Questions and answers on binding a DUF4222 domain

What stands out on this target? An arginine on a loop, with an aspartate and two phenylalanines close enough for one binder loop to reach them all. The target is a DUF4222 domain-containing protein from Enterobacteriaceae, and the binder is a minibinder of 93 residues. All structures and outcomes below are computed, and none has been confirmed by experiment.

Target sequence: MSHPITTENQIKPLDIDYRDPRGVIVHVTGWNRDKQQVYFTRQNYPHECMQPVWKFQNYFRRVGE

Starting binder sequence: DNNLPPLNVNVTVKVKVDLFPDTRIIVPLPQGVVVFIRLKDDGSVEVTARDPYGRQATLTVRRGRTVTIRKNGIDITATRDKDDSVTLDLRVN

Predicted complex (target, then binder):
Amino acid sequence: MSHPITTENQIKPLDIDYRDPRGVIVHVTGWNRDKQQVYFTRQNYPHECMQPVWKFQNYFRRVGE
Amino acid sequence: DNNLPPLNVNVTVKVKVDLFPDTRIIVPLPQGVVVFIRLKDDGSVEVTARDPYGRQATLTVRRGRTVTIRKNGIDITATRDKDDSVTLDLRVN
């Protein structure tokens, strides 16, 4: 991380790959503690995606763990 | 109605929704309007448009259907195609 997020949204930047239950790899780019959302991208998909933190933690697994 | 400056957003968007359920897609649009699209467990799609003033409108559309909502200065027409896509016509004033 080259600089902190300074907004009150408290988005924590991340650079971590996870796998959904279908095996699709997603690249997590951020976590918003105030909104309880995880932000991620997917290869060959043009839109930023998000999931609630509790559902992400229940269903997505970190790649290599 | 709070005498807010009018918006002038009129767009068509097509989005693939071959996603894990409850994933929301974030689609930023001009003038601070954002659309959130969520695939539900039953295969239907929830669409929420939000403007920079905090106004919003939400609809849900099932496969093969078209739904229109007009609320809070936001008009959404959504068509849920059988090929895992949704086409939106959005007008925000």

How does the starting binder meet this site? The arginine is the target's R42, and the binder's D18 forms a salt bridge with it. Next along the binder loop, L19 packs on the target's Y45, F20 on P21, Y59 and F60, and D22 pairs with K55. The binder's second strand then runs along a target strand, with R24 and I26 making backbone hydrogen bonds to M50 and E48. Each round below tests substitutions on the reference, meaning the best design so far.

1. After L to Y at position 19 and R to Q at position 24, does the binder bind the target more or less avidly? L19 packs on the target's Y45, while R24 sits on M50 and pairs with its backbone. More avidly, the model predicts, and both substitutions join the reference. Y19 now hydrogen-bonds to D20 and packs on D20, F40, R42 and F60, while Q24 keeps R24's contacts. An aromatic ring with a polar hydroxyl probably suits this mixed patch, though the round cannot separate the two changes.

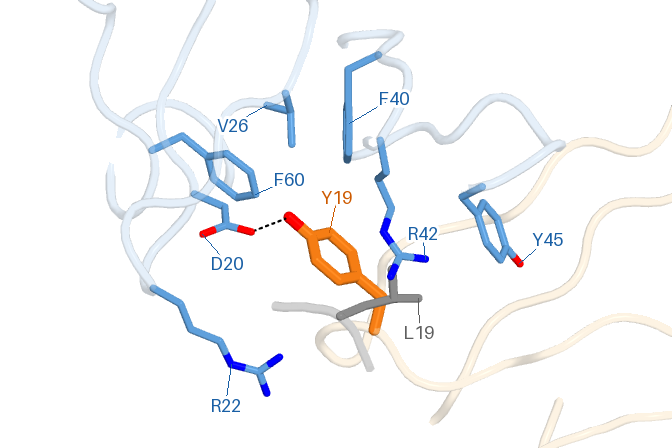
Close-up of L19Y, old side chain gray and new one orange, with target residues including D20, F40, R42 and F60 in blue. Only one of the repeated predictions is pictured each time, with dashes for its possible hydrogen bonds; the discussion ignores those that don't recur across predictions.

2. Rate T to E at position 23 as positive, negative or null for affinity. In the reference, T23 lies in the binder's loop, packs on the target's C49 and Q51 and hydrogen-bonds to Q51. Negative, most likely, and by a large margin, so the reference stands. E23 gains a salt bridge with R42 and contact with F40, but the hydrogen bond to Q51 goes, and Y19 loses its contacts with D20 and F40. The new charge pair probably does not repay those losses.

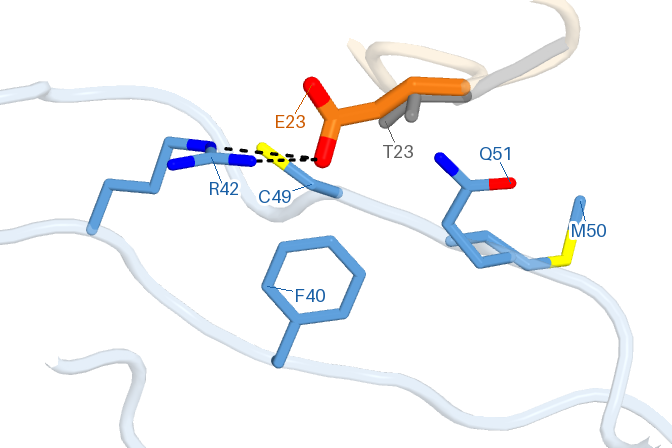
Close-up of T23E with the target's F40, R42, C49, M50 and Q51.

3. Predict the consequence of V to A at position 15 together with I to M at position 25 for target engagement. V15, on the first strand, only grazes the target's Y45 and H47; I25, on the second, packs firmly on both. Probably weaker engagement, so the reference is kept. A15 still grazes the same pair, while M25 holds Y45 but no longer H47. That lost contact may contribute, but the two changes were made together and neither can be blamed alone.

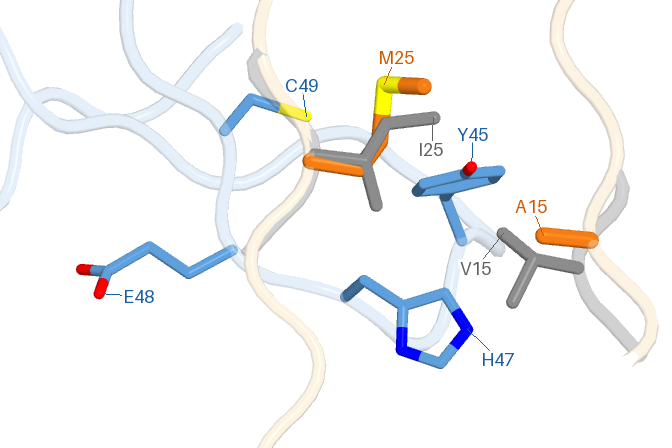
Close-up of I25M and V15A with the target's Y45, H47, E48 and C49.

4. The binder's D18 holds the target's R42 through a salt bridge. Does D to Y at position 18 strengthen or weaken the complex with the target? It weakens it, and greatly, according to the prediction; the reference does not change. Y18 hydrogen-bonds to D20 and packs on F40, R42 and Y45, but the neighbouring Y19 loses F40, R42 and F60. The new ring seems to take over contacts that Y19 already made, while the charge pair with R42 is given up.

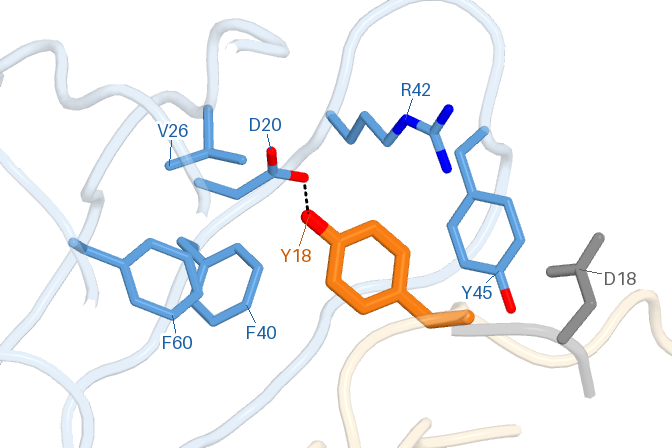
Close-up of D18Y with target residues including D20, F40, R42 and Y45.

5. V27, on the binder's second strand, packs on the target's H47. After V to D at position 27, does the binder bind the target more or less avidly? Far less avidly, the prediction says, and V27 stays in the reference. The model does not place D27 with any certainty, so its contacts cannot be read. Putting a charged side chain where a compact nonpolar one sat is a plausible cause, no more.

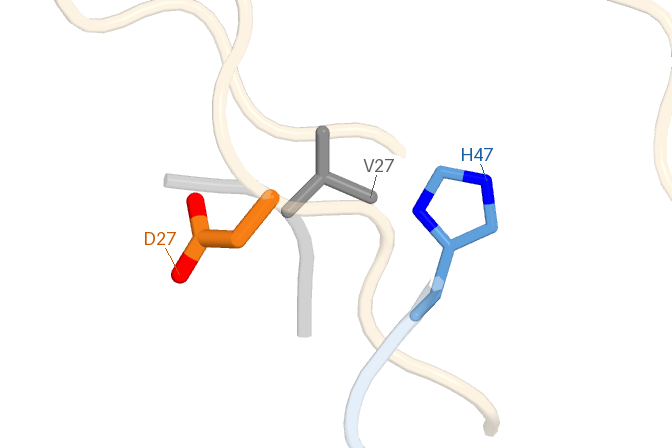
Close-up of V27D with the target's H47.

6. Rate Y to E at position 19 as positive, negative or null for affinity. Y19 hydrogen-bonds to the target's D20 and packs on D20, F40, R42 and F60. Negative, most likely, so the reference keeps its tyrosine. E19 forms a salt bridge with R42 and touches C49, but its contacts with D20, F40 and F60 are gone. The neighbouring F20 also shifts, leaving D20 and R22 for Y59 and F60. Charge alone probably cannot replace what the aromatic ring offers here.

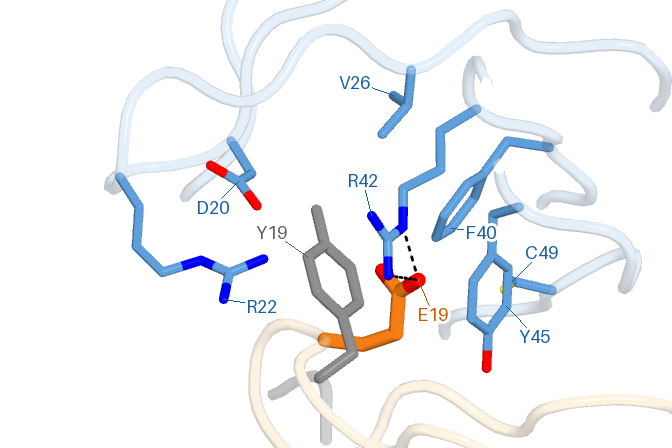
Close-up of Y19E with target residues including D20, F40, R42 and C49.

7. Predict the consequence of K to V at position 16 with D to L at position 18 for target engagement. K16 gives the target's Y45 a backbone hydrogen bond, and D18 forms the salt bridge with R42. Probably much weaker engagement, and neither substitution is carried forward. V16 keeps the backbone bond, as a side-chain change can allow. L18 packs on R42 and Y45 but has no charge to offer the arginine, and Y19 loses D20, F40 and R42. The loss of charge is a likely factor, though the changes came as a pair.

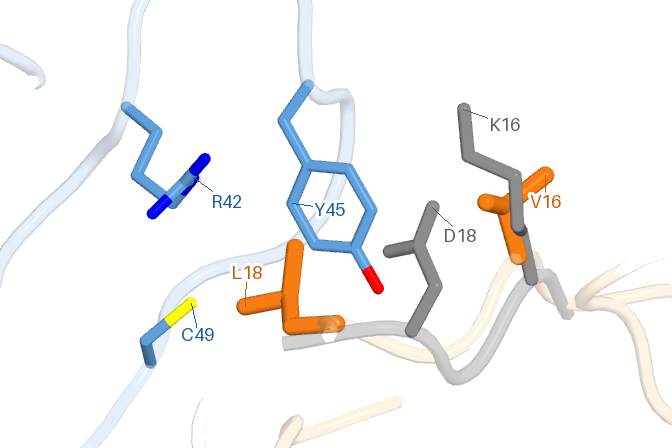
Close-up of D18L and K16V with the target's R42, Y45 and C49.

8. Does V to M at position 27 strengthen or weaken the complex with the target? V27 packs on the target's H47, and methionine is also nonpolar, but longer and more flexible. It weakens it, by a large predicted margin, and the reference remains as it was. M27 still packs on H47, so that contact does not explain the result. Elsewhere, the binder's D22 no longer packs on K55. Perhaps the longer side chain fits less well than compact valine.

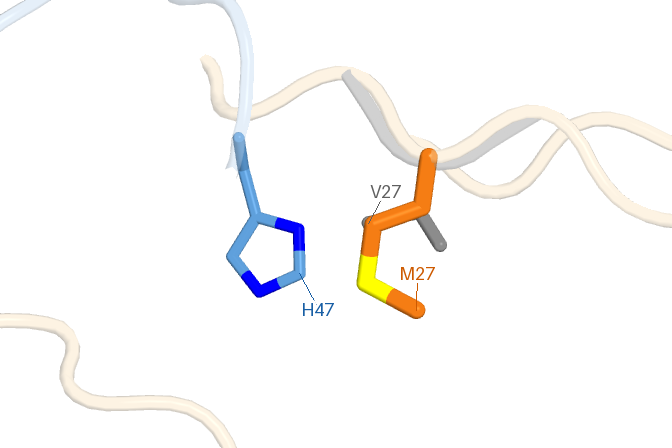
Close-up of V27M with the target's H47.

9. Q24 pairs with the backbone of the target's M50 and packs on its side chain. After Q to Y at position 24, does the binder bind the target more or less avidly? More avidly, by the model's estimate, and Y24 enters the reference. The listed contacts are the same as before: the backbone pairing and the packing on M50. They do not explain the gain; a larger aromatic surface beside a nonpolar methionine is one possible reason.

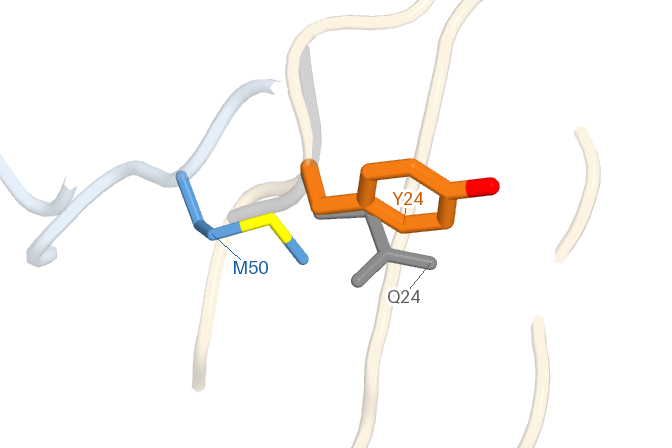
Close-up of Q24Y with the target's M50.

10. Rate P to D at position 21 together with D to Y at position 22 as positive, negative or null for affinity. Both residues meet the target's K55, P21 through a backbone hydrogen bond and D22 through packing and a salt bridge. Negative, most likely, so both originals stay. D21 has only faint contact with Q51 and K55, while Y22 packs on P52, W54 and K55. The added aromatic contact probably does not make up for the lost charge pairing, but the effects of the two changes cannot be told apart.

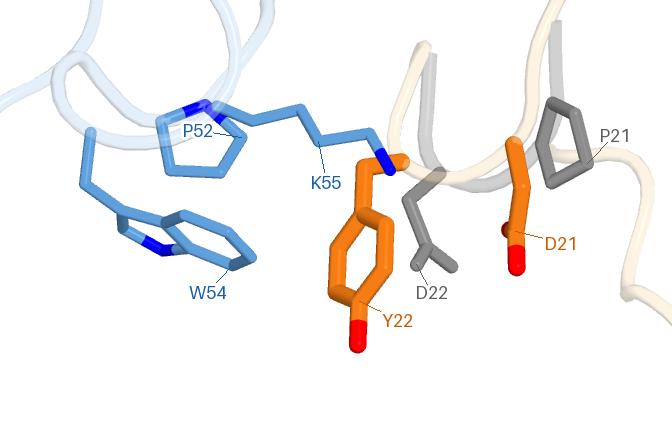
Close-up of D22Y and P21D with the target's P52, W54 and K55.

11. I26 packs on the target's P4, Y39 and E48 and pairs with the backbone of E48. Predict the consequence of I to K at position 26 for target engagement. Probably weaker engagement, and the reference keeps isoleucine. K26 retains the backbone pairing but none of the side-chain packing, and no salt bridge with E48 appears. Losing a nonpolar side chain against P4 and Y39 is the likely cost.

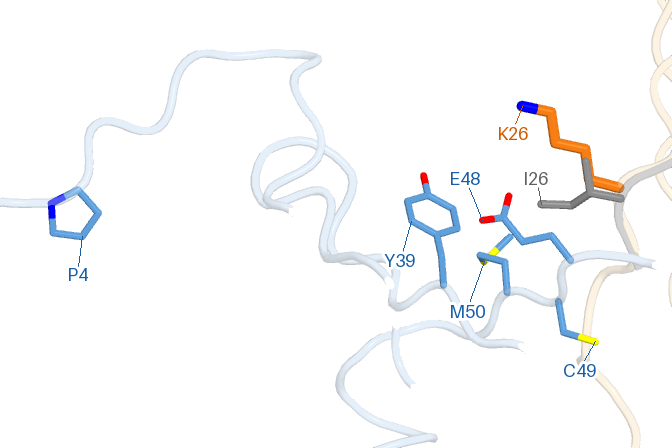
Close-up of I26K with target residues including P4, Y39 and E48.

12. Does T to L at position 23 with F to Y at position 36 strengthen or weaken the complex with the target? T23 packs on the target's C49 and Q51 and hydrogen-bonds to Q51, whereas F36 has no steady contact with the target. It weakens it, and strongly, in the model's view; the reference is unchanged. L23 packs on F40, C49 and Q51, but cannot make the hydrogen bond with its side chain. That loss is a reasonable suspect, while Y36 still touches nothing steadily.

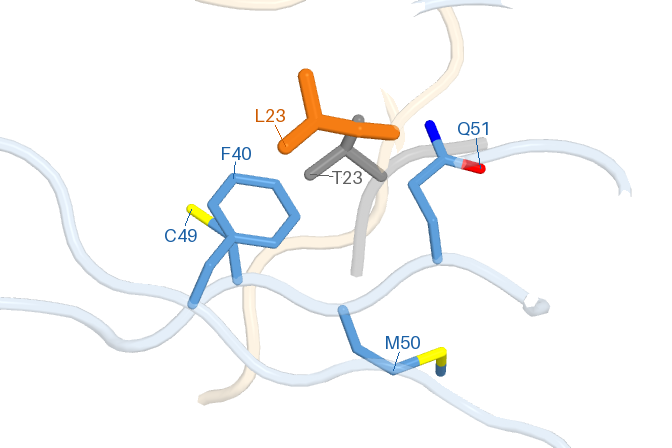
Close-up of T23L with the target's F40, C49, M50 and Q51.

13. After V to I at position 34 and F to H at position 36, does the binder bind the target more or less avidly? V34 packs on the target's I5, and F36 has no steady contact. Apparently neither; predicted binding is about the same, and the reference is retained. I34 loses its hold on I5, and H36 makes no steady contact either. The touch on I5 probably adds little.

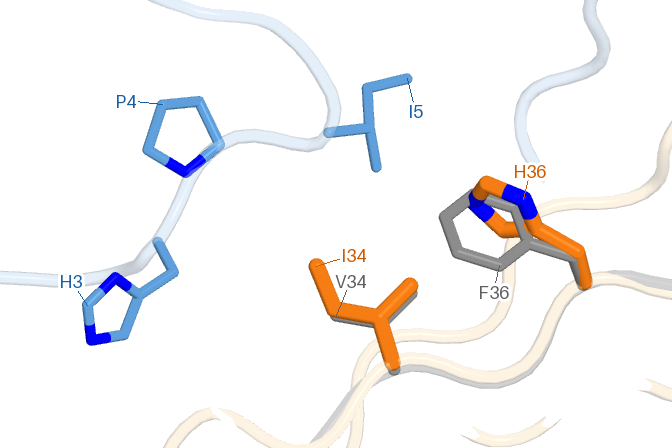
Close-up of V34I and F36H with the target's H3, P4 and I5.

14. Rate P to A at position 28 together with R to S at position 50 as positive, negative or null for affinity. P28 only brushes the target's P4, and R50 has no steady contact with the target. Null, most likely, and the reference is left alone. Neither A28 nor S50 makes a steady contact, which fits two positions at the margin of the interface.

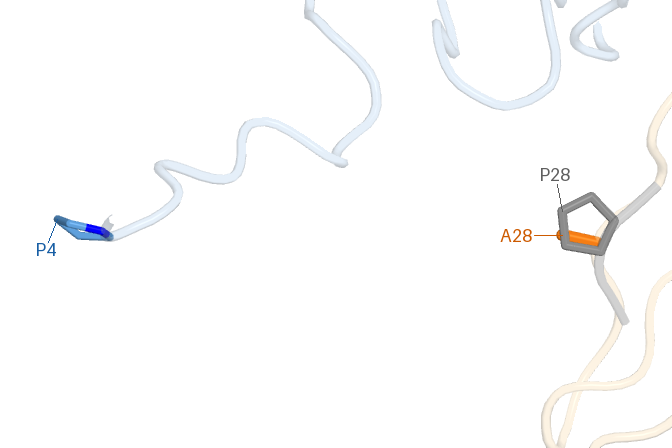
Close-up of P28A with the target's P4.

15. Predict the consequence of F to D at position 36 for target engagement. F36 makes no steady contact with the target in the reference. Probably no real change in engagement, so phenylalanine stays. D36 is equally detached, although the binder's I26 no longer packs on Y39. Even a change from aromatic to charged appears to matter little this far from the target.

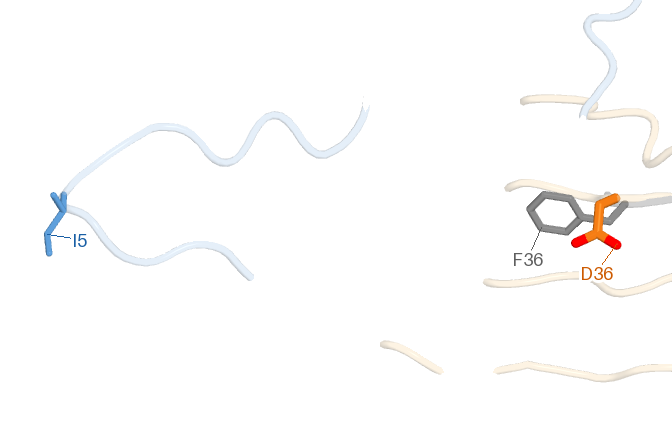
Close-up of F36D with the target's I5.

16. F20 packs on the target's D20, P21 and R22. Does F to E at position 20 strengthen or weaken the complex with the target? It weakens it, with a large predicted loss, and F20 remains. E20 forms salt bridges with R22 and R42 but also sits near D20, which carries the same negative charge. Y19 loses its contacts with D20 and F40 too. Repulsion from D20 and the missing aromatic ring are both likely contributors.

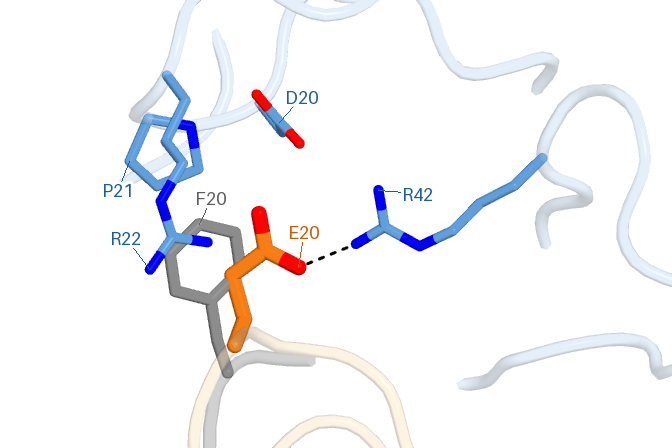
Close-up of F20E with the target's D20, P21, R22 and R42.

17. After F to D at position 20 and T to A at position 23, does the binder bind the target more or less avidly? F20 packs on the target's D20, P21 and R22; T23 packs on C49 and Q51 and hydrogen-bonds to Q51. Far less avidly, it is predicted, and the reference holds. D20 of the binder only skims R42, and A23 makes just faint contacts. Both replacements are smaller and give up most of what they replaced, so the blame cannot be divided.

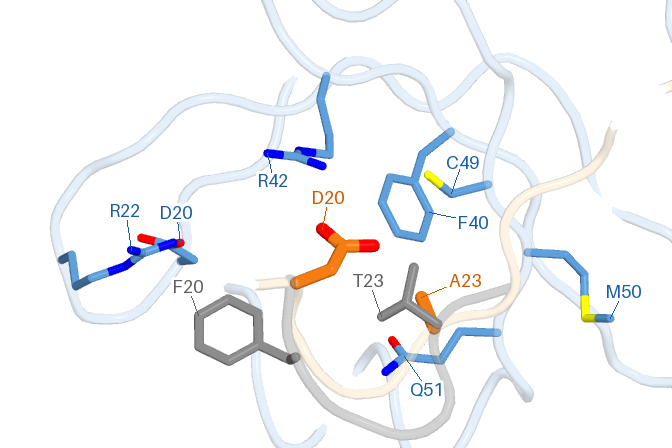
Close-up of F20D and T23A with target residues including D20, R22, C49 and Q51.

18. Rate F to A at position 20 with I to V at position 25 as positive, negative or null for affinity. F20 covers the target's D20, P21 and R22, and I25 packs on Y45 and H47. Negative, most likely, and heavily so; neither change is adopted. V25 keeps both of its contacts, while A20 barely reaches Q51 and Y59, and Y19 loses D20 and F40. The missing aromatic bulk at position 20 is the likelier cause, though the pairing prevents a firm verdict.

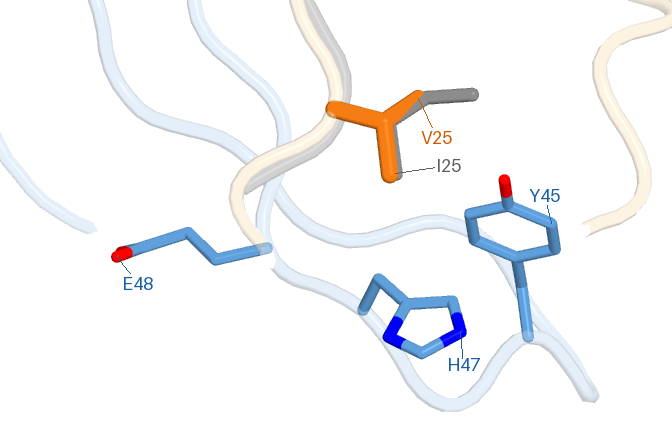
Close-up of I25V with the target's Y45, H47 and E48.

19. Y19 hydrogen-bonds to the target's D20 and packs on D20, F40, R42 and F60, while I26 packs on P4, Y39 and E48. Predict the consequence of Y to E at position 19 with I to Q at position 26 for target engagement. Probably much weaker engagement, and the reference stays. E19 keeps only R42, through packing and a salt bridge. Q26 hydrogen-bonds to E48 and keeps the backbone pairing, but loses P4 and Y39. Polar contacts probably do not repay the lost packing.

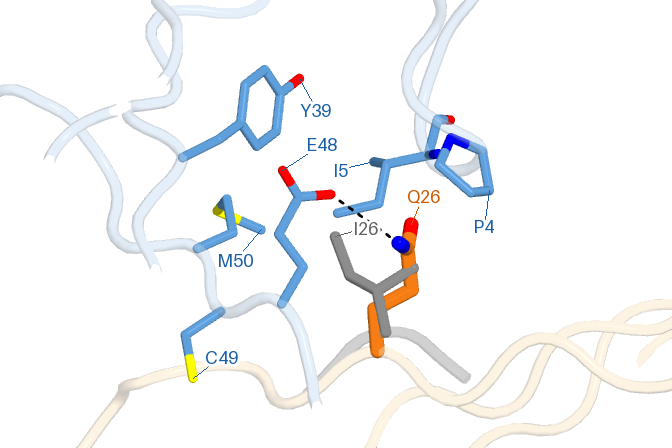
Close-up of I26Q with target residues including P4, Y39, E48 and M50.

Which design comes out best? The reference after round 9, which differs from the start by L to Y at position 19 and R to Y at position 24. It is predicted to bind far better than the starting design.

Final binder sequence: DNNLPPLNVNVTVKVKVDYFPDTYIIVPLPQGVVVFIRLKDDGSVEVTARDPYGRQATLTVRRGRTVTIRKNGIDITATRDKDDSVTLDLRVN

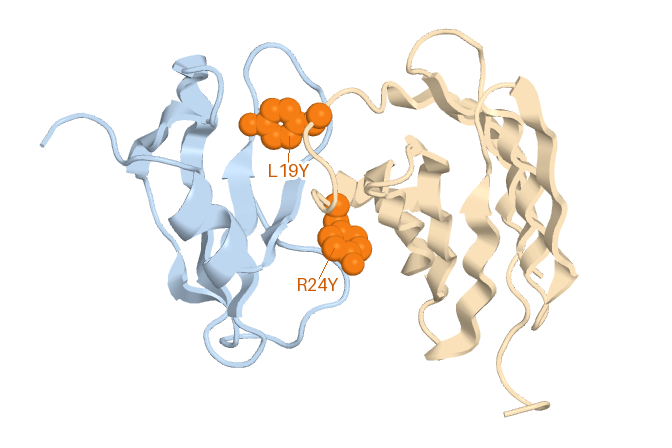
The whole final complex, target pale blue and binder pale orange, with the side chains that differ from the start as orange spheres.

What, then, does this target want from a binder? The predictions favor a loop with a distinct job at each position. Position 18 calls for a negative charge to meet R42, and position 19 for tyrosine, whose ring and hydroxyl serve D20, F40, R42 and F60 together. Position 20 favors a large aromatic. Position 23 favors threonine, small and able to hydrogen-bond with Q51; glutamate failed there alone, leucine and alanine only in pairs. Keeping P21 and D22 near K55 also looks wise, though they were tested only together.

And along the strand? Tyrosine is favored at position 24 over M50, compact valine at 27 beside H47, and a nonpolar side chain at 26 against P4 and Y39. Isoleucine at 25 is a sensible default, but its own contribution was never isolated. Positions 28, 34, 36 and 50 appear tolerant of the changes tried.

What should be avoided? Above all, extra negative charge at 19, 20 or 23 in pursuit of R42. Glutamate formed that salt bridge at all three, and each time the predicted binding fell. D18 already serves the arginine, and the neighbouring positions seem to do more through shape, aromatic surface and well-placed polarity.